Mutations at the interface between a nanobody and a GGDEF domain-containing protein

An isoleucine on a target strand lay at the centre of the site, offering a hydrophobic side chain for packing and a backbone for hydrogen bonding. The target was a GGDEF domain-containing protein from an unclassified Elioraea, and the binder was a 126-residue nanobody. All structures and binding outcomes described here were computed predictions, not measurements.

Target sequence: MERDPVTGLCTRRTLQRRLERRLDALGAEGVPGALILCDLEMFGAIVERYGTAAGEAALRLAAEAIRSAVRAIDTVARIEGGRFAVLLGRIPADQALAIAARISTAVRSRRLKWQDASVPIAVSVGIASYASGEEAAALLARHSGDTAVPG

Starting nanobody: DVQLVESGGGLVQAGGSLRVSCAASGRTSSIYMMGWFRQAPGKEREFVAAIILSDGTTYYADSVKGRFTISRDSAKNTVYLQMNSLKPEDTAVYYCAASKIYALDESDFELVRDYWGQGTQVTVSS

A model of the two together, with the target as the first chain:
């Protein structure tokens, strides 16, 4: 399993493989899952203002918060930069939305303590459902490229 | 955090029109999307319409396309649902919803509903 060296989270490649396996296993009658995309707000500004070490600390703090908000069966990955993804499976839409909201709250409850500063962190959170018959690479590509999440 | 208050519901004749509104207050600056859901007696709550607050893009359930229009007044943090050509099957409690969580695809707009109002009754007589 490939791991992100900064956060210890799964990589994009590992998340894609797990999504492929879930899509293959769903069958026609399976409960759909969801993909959550999280963008760490102001990540570039943290790095610019406080340096790369502060940016890495912010990534680790966000990763810890995201993991605390999801289930053991859910996959958490760092895609690139300040962008994270969570793969949820076998979950009703209302519960998937509740997890997405819980992720946002969990990150916002943290503050990066860096030298003399207390820097708030937050993520912008988006959600997409997935069902059997979708191509994992296509689903992930349309949401994890260079397209920024609004807001 | 965010409070939503609906108004404008009521009784209307089939073929008539009605406008409902939803005012958002509290920490509204981070709201991405507002919209409307409805629930008829004995049925599940269903999506009606949504609007993305940043660019005004709108989405509609197939059952209301061409008859309903969602719009907003960004100065008042208020969204409106203009309902024309009303049918008895439009009878429902209409709930305003808002979300700070965005939909990644058009097919997922029905997932984005973090906050709810208390609802307003719309009754369409035959």
């Amino acid at each position: 399993m490939e791991r992100d060296p900064v956060t210890g989270l799964c990589t994009r490649r590992t998340l894609q493989r797990r999504l492929e396996r879930r899509l293959d296993a769903l069958g026609a009658e399976g409960v759909p899952g969801a993909l959550i995309l999280c963008d760490l707000e102001m990540f570039g500004a943290i790095v610019e203002r406080y340096g790369t070490a502060a940016g890495e600390a912010a990534l680790r703090l966000a990763a810890e918060a995201i993991r605390s908000a999801v289930r053991a069966i859910d996959t958490v990955a760092r895609i690139e930069g300040g962008r994270f993804a969570v793969l949820l499976g076998r979950i009703p839409a209302d519960q998937a939305l509740a997890i997405a909201a819980r992720i946002s709250t969990a990150v916002r409850s943290r503050r990066l303590k860096w030298q003399d500063a207390s820097v708030p962190i937050a993520v912008s959170v988006g959600i997409a459902s997935y069902a059997s018959g979708e191509e994992a690479a296509a689903l992930l590509a349309r949401h994890s490229g260079d397209t920024a999440v609004p807001g | 955090d965010v409070q939503l208050v609906e108004s404008g519901g009521g009784l209307v004749q089939a073929g008539g029109s009605l406008r409902v509104s939803c005012a958002a207050s509290g920490r509204t600056s981070s709201i991405y999307m507002m919209g409307w859901f409805r629930q008829a007696p004995g049925k599940e709550r269903e999506f009606v319409a949504a609007i993305i607050l940043s660019d005004g893009t709108t989405y509609y359930a197939d059952s209301v396309k061409g008859r309903f229009t969602i719009s907003r007044d960004s100065a008042k943090n208020t969204v409106y649902l203009q309902m024309n050509s009303l049918k008895p099957e439009d009878t429902a409690v209409y709930y305003c919803a808002a979300s700070k969580i965005y939909a990644l695809d058009e097919s997922d707009f029905e997932l984005v509903r973090d906050y709810w109002g208390q609802g307003t009754q719309v009754t369409v007589s035959s």

Residues were numbered sequentially along each chain, without an antibody scheme. The starting nanobody met the strand around target I127 through its CDR3 loop. Each step mutated the best design so far, called the template.

Step 1 combined the binder mutations A103I and D108T. A103 had grazed target I127, while D108 had packed against target A128 and S129 and hydrogen bonded to the latter. Given this pair, binding was expected to diminish, and the template was retained. The variant could not be placed reliably, and neither mutation could be singled out.

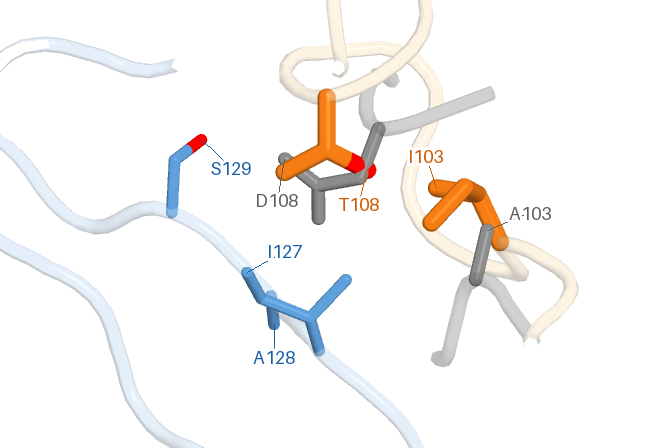
A103I and D108T are overlaid on the template pose near target I127, A128 and S129, with old side chains gray, new ones orange and target residues blue. These views use one predicted model apiece and draw its polar contacts as dashes; a bond that most other predictions lack is treated as absent in the text.

Step 2 paired I101K with D108E. Binder I101 had rested against target L97, A100, A101 and V125 to I127, and D108 had bonded to target S129. The prediction was a regression from the template. No dependable pose emerged; burying lysine in a nonpolar patch was a plausible cost, although the longer glutamate may also have mattered.

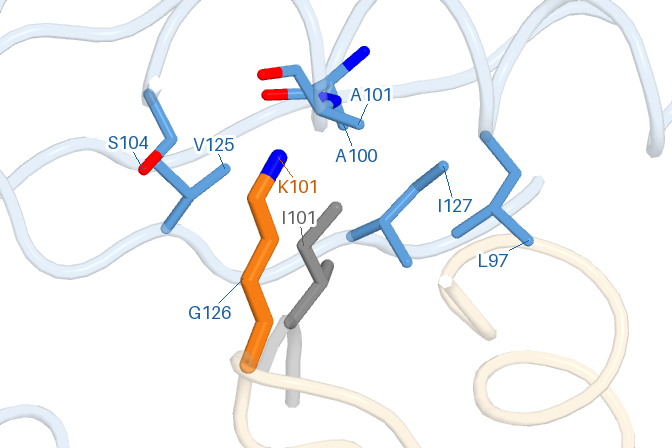
I101K is overlaid on the template pose near target L97, A100, A101 and I127.

Step 3 made Y102L and L111R. Binder Y102 had contacted target S124 to G126 and P150, with backbone hydrogen bonds to V125 and I127, while binder L111 had touched target A93 and I127. Introducing both lowered predicted binding. The new contacts were uncertain, but losing a ring or placing charge beside nonpolar residues could each have contributed.

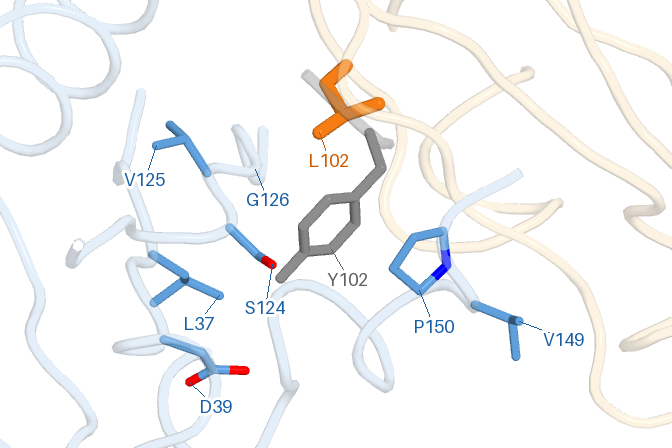
Y102L is shown with target L37, S124, V125, G126 and P150.

Step 4 tested L104M with L111Y. Binder L104 had packed against target L37, G126 to A128 and H143 and bonded to the I127 backbone; binder L111 had adjoined target A93 and I127. The computed verdict was a loss. No reliable complex was obtained, possibly because one or both replacements fitted less snugly than leucine.

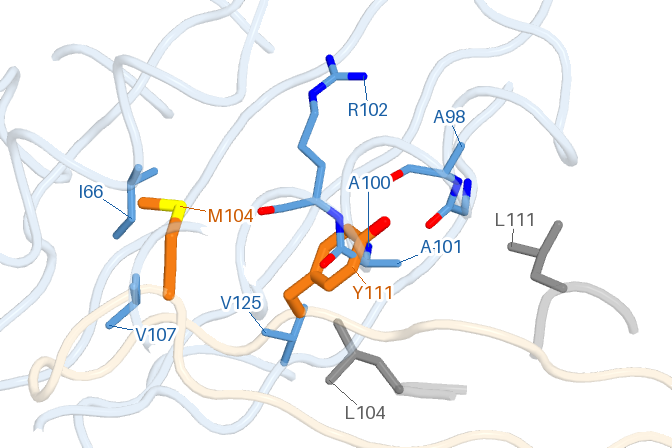
L104M and L111Y are overlaid on the template pose, with target L97, A100, A101 and V125 among the residues drawn.

Step 5 made Y102T alone, replacing the binder ring that lay along target S124 to G126. The nanobody was now predicted to bind less readily. Its position was unresolved, but threonine probably offered too little surface to cover the strand.

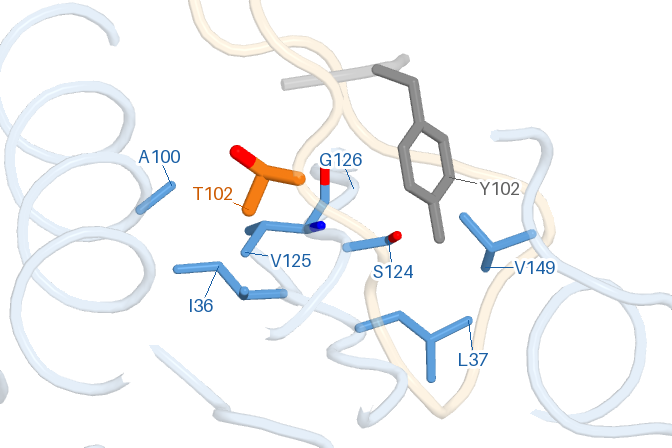
Y102T is overlaid on the template pose near target S124, V125 and G126.

Step 6 combined Y102L, at the same strand contact, with R113K, where the binder arginine had formed a salt bridge with target D94. Carrying both, the modelled complex appeared less stable than the template. It had no trustworthy pose. Lysine preserved the charge, which cast suspicion on the lost ring without establishing it as the cause.

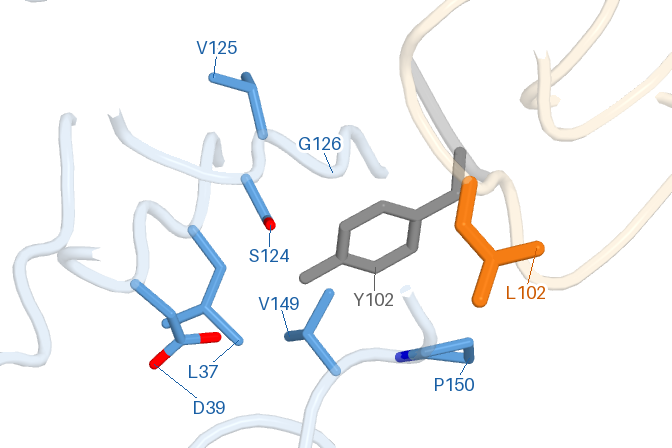
Y102L is overlaid on the template pose near target D39, S124, V125 and G126.

Step 7 made I101Y, where the binder isoleucine had fitted between the target helix bearing L97 and the strand bearing I127. Given this mutation, weaker binding was expected. No new contacts could be assigned, though the space seemed likely to be too tight for tyrosine.

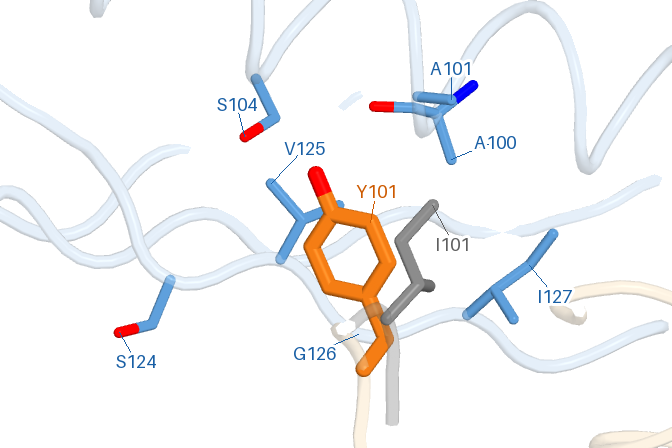
I101Y is overlaid on the template pose near target A100, A101, V125 and I127.

Step 8 isolated Y102L, again removing the ring from target S124 to G126 and P150. The variant was computed to fall behind the template and lacked a convincing pose. Since leucine and threonine both retained the backbone groups needed for strand pairing, their results suggested that the tyrosine side chain itself mattered.

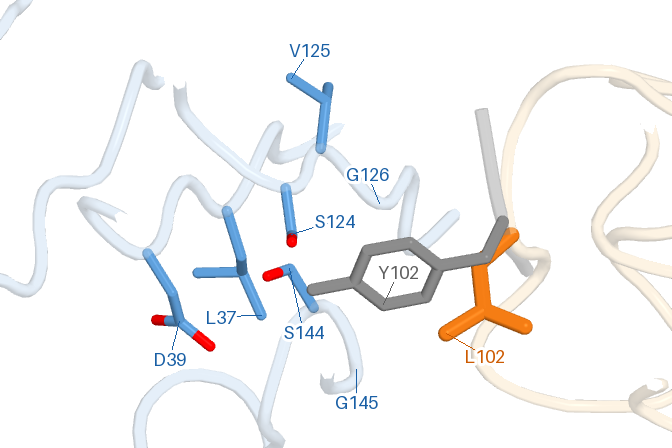
Y102L is shown with target L37, D39, S124, V125 and G126.

Step 9 made L111A, shortening the binder side chain that met target A93 and I127. Introducing it reduced predicted binding. The pose was uncertain, and lost hydrophobic contact was the simplest interpretation.

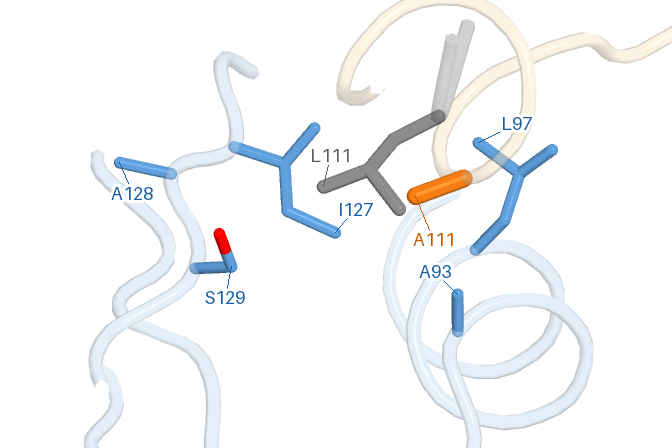
L111A is overlaid on the template pose near target A93, L97 and I127.

Step 10 made L111F, enlarging the same side chain beside target A93 and I127. The predicted verdict was a loss, so the starting design remained the template. This variant also could not be positioned reliably. With both smaller and larger replacements disfavored, leucine's shape appeared to count as well as its hydrophobicity.

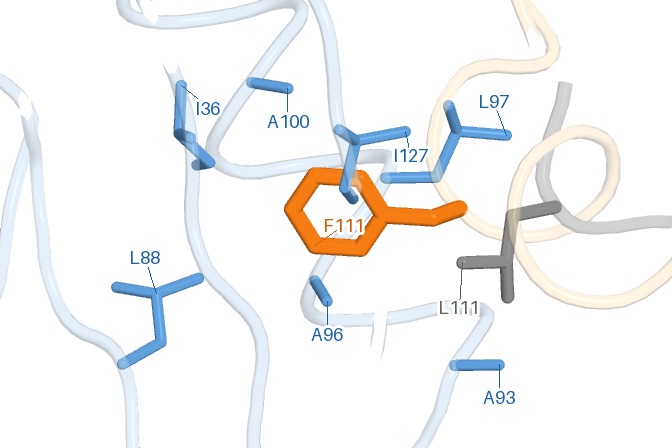
L111F is overlaid on the template pose near target A93, A96, L97 and I127.

Step 11 combined S99A and D105T. Binder S99 had made no consistent target contact, whereas D105 had formed a salt bridge with target R142. The nanobody was now predicted to bind far more readily, and it became the template. Binder A99 still lacked a lasting contact, and T105 only brushed target A128 and L139. The pose shifted, however: Y32 in CDR1 gained a hydrogen bond to target E41 and packing against S124, while binder R113 lost its bridge to target D94. The benefit may have come from this repositioning, but it could not be credited to either mutation alone.

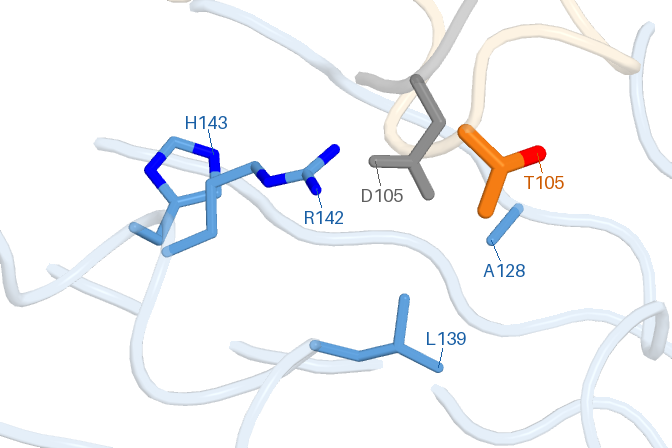
D105T is shown with target A128, L139, R142 and H143.

Step 12 applied Y102L to the new template, in which the tyrosine packed against target V125 and G126 and paired with the V125 and I127 backbone. Carrying leucine, the modelled complex appeared far less stable, and the mutation was dropped. The backbone bonds and V125 contact survived, but the pose moved and leucine touched target H143 instead of G126. A flat ring probably covered the glycine surface better than a branched side chain could.

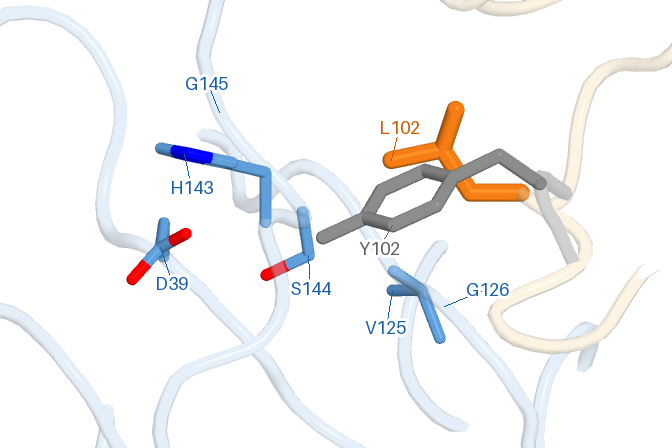
Y102L is shown with target D39, V125, G126 and H143.

Step 13 paired D55L in CDR2 with S107Y in CDR3. D55 had lightly touched target R142, and S107 had no regular partner. Given these mutations, binding was expected to diminish, and the template stood. Binder L55 reached target H143 and D146, binder Y107 met target S132, and binder I52 and T57 also settled against H143. The added contacts did not explain the decline, though leucine may have been poorly suited to such polar surroundings.

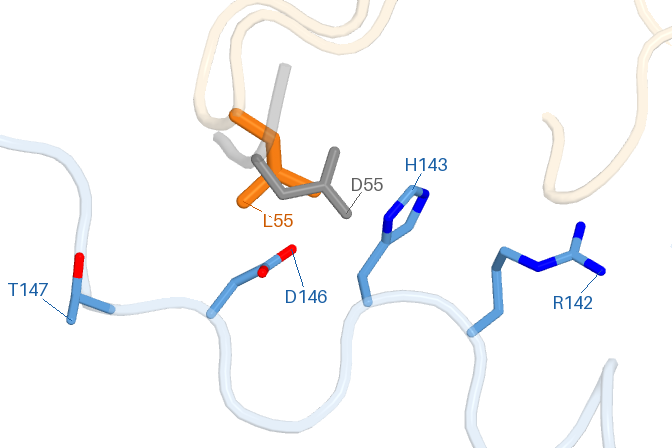
D55L is shown with target R142, H143, D146 and T147.

Step 14 made Y59W and L104Q. Y59 in CDR2 had skimmed target R142, while binder L104 had contacted target L37 and G126 to A128 and bonded to the I127 backbone. The prediction was a large regression from the template, with no credible pose. Polar glutamine in a hydrophobic contact was a likely cause, although the bulky tryptophan could not be excluded.

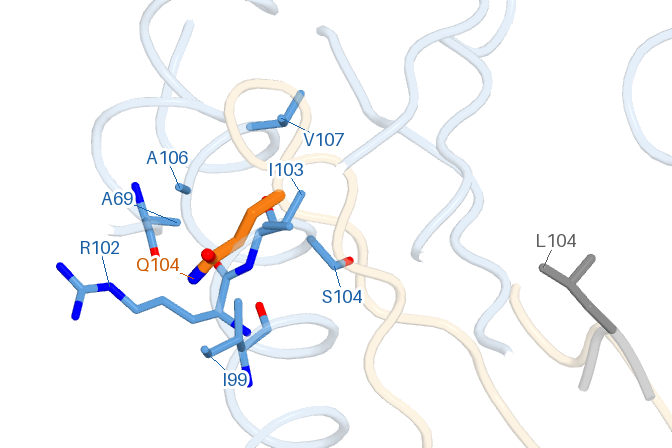
L104Q is overlaid on the template pose, with target A69, I99, I103 and V107 among the residues drawn.

Step 15 made D108Y, replacing the binder aspartate that touched target A128 and hydrogen bonded to S129. Introducing it raised predicted binding, and it was carried forward. The tyrosine spread across target A93, A96 and I127 to S129. Binder T105 now packed against A128 and hydrogen bonded to S129, including its backbone, while binder L104 lost packing against target G126 and I127. The ring probably helped by covering nonpolar surface between helix and strand, with threonine taking over the polar bonds.

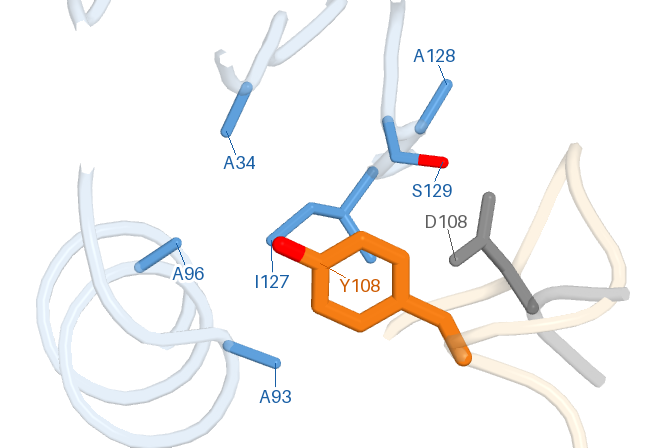
D108Y is shown with target A93, A96, I127, A128 and S129.

Step 16 made R113M, at a binder position that no longer held a persistent target contact. The computed verdict was a gain, and the variant became the template. Methionine made no lasting contact either, and binder V112 lost its packing against target L97, so the contacts left the improvement unexplained.

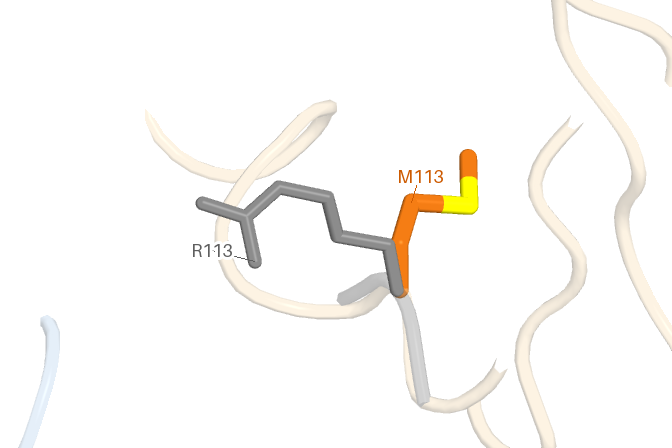
R113M is shown with no target residue close enough to be drawn.

Step 17 made Y108F, removing the hydroxyl from the binder ring that lay against target A93 and I127 to S129. The nanobody was predicted to bind about as before, and the template kept its tyrosine. Phenylalanine covered the same target residues plus A96, and target R142 gained a hydrogen bond with binder Y102 while losing one with binder T57. The ring therefore seemed to matter more than its hydroxyl.

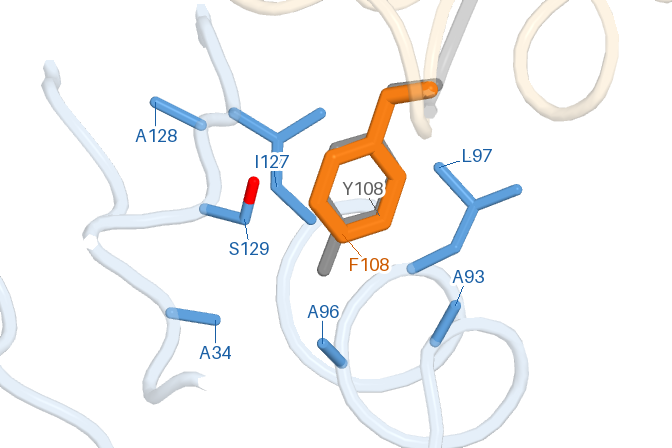
Y108F is shown with target A93, A96, I127, A128 and S129.

The best design came from step 16 and carried S99A, D105T, D108Y and R113M. It was predicted to bind far better than the starting nanobody, and its interface was modelled with confidence.

Final nanobody: DVQLVESGGGLVQAGGSLRVSCAASGRTSSIYMMGWFRQAPGKEREFVAAIILSDGTTYYADSVKGRFTISRDSAKNTVYLQMNSLKPEDTAVYYCAAAKIYALTESYFELVMDYWGQGTQVTVSS

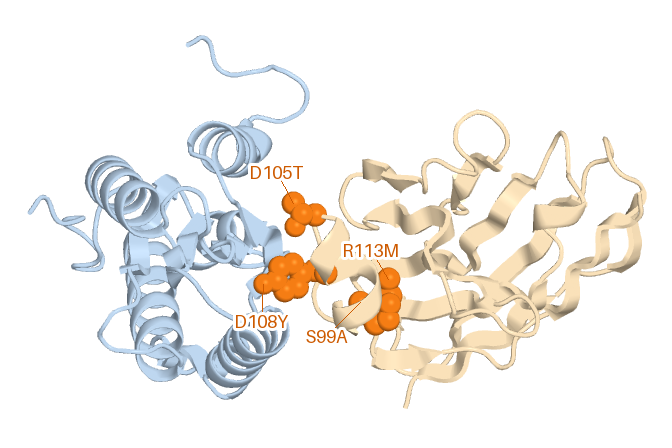
The whole final complex is shown with the target pale blue, the binder pale orange and the side chains that differ from the start as orange spheres.

Overall, the predictions favored a CDR3 that paired with the backbone of target V125 and I127 through binder Y102 and L104 and surrounded that pairing with closely fitted nonpolar side chains. The preferred binder residues were isoleucine at 101 between the target helix and strand, tyrosine at 102 over target G126, and tyrosine or phenylalanine at 108 beside target A93 and I127. Leucine was preferred at 111, against target A93 and L97, and was retained at 104, against target L37 and L139, although that position was only ever mutated alongside another.

Polar binder residues completed the predicted interface: T105 and S107 bonded to target S129, D55 and T57 engaged target R142, and Y32 bonded to target E41 and R108. The predictions also favored binder A99 together with T105, and methionine at 113. They disfavored leucine or threonine at binder position 102, tyrosine at 101, and shrinking or enlarging 111. Paired mutations argued more tentatively against putting charged or polar side chains into the hydrophobic contacts at 101, 104 and 111.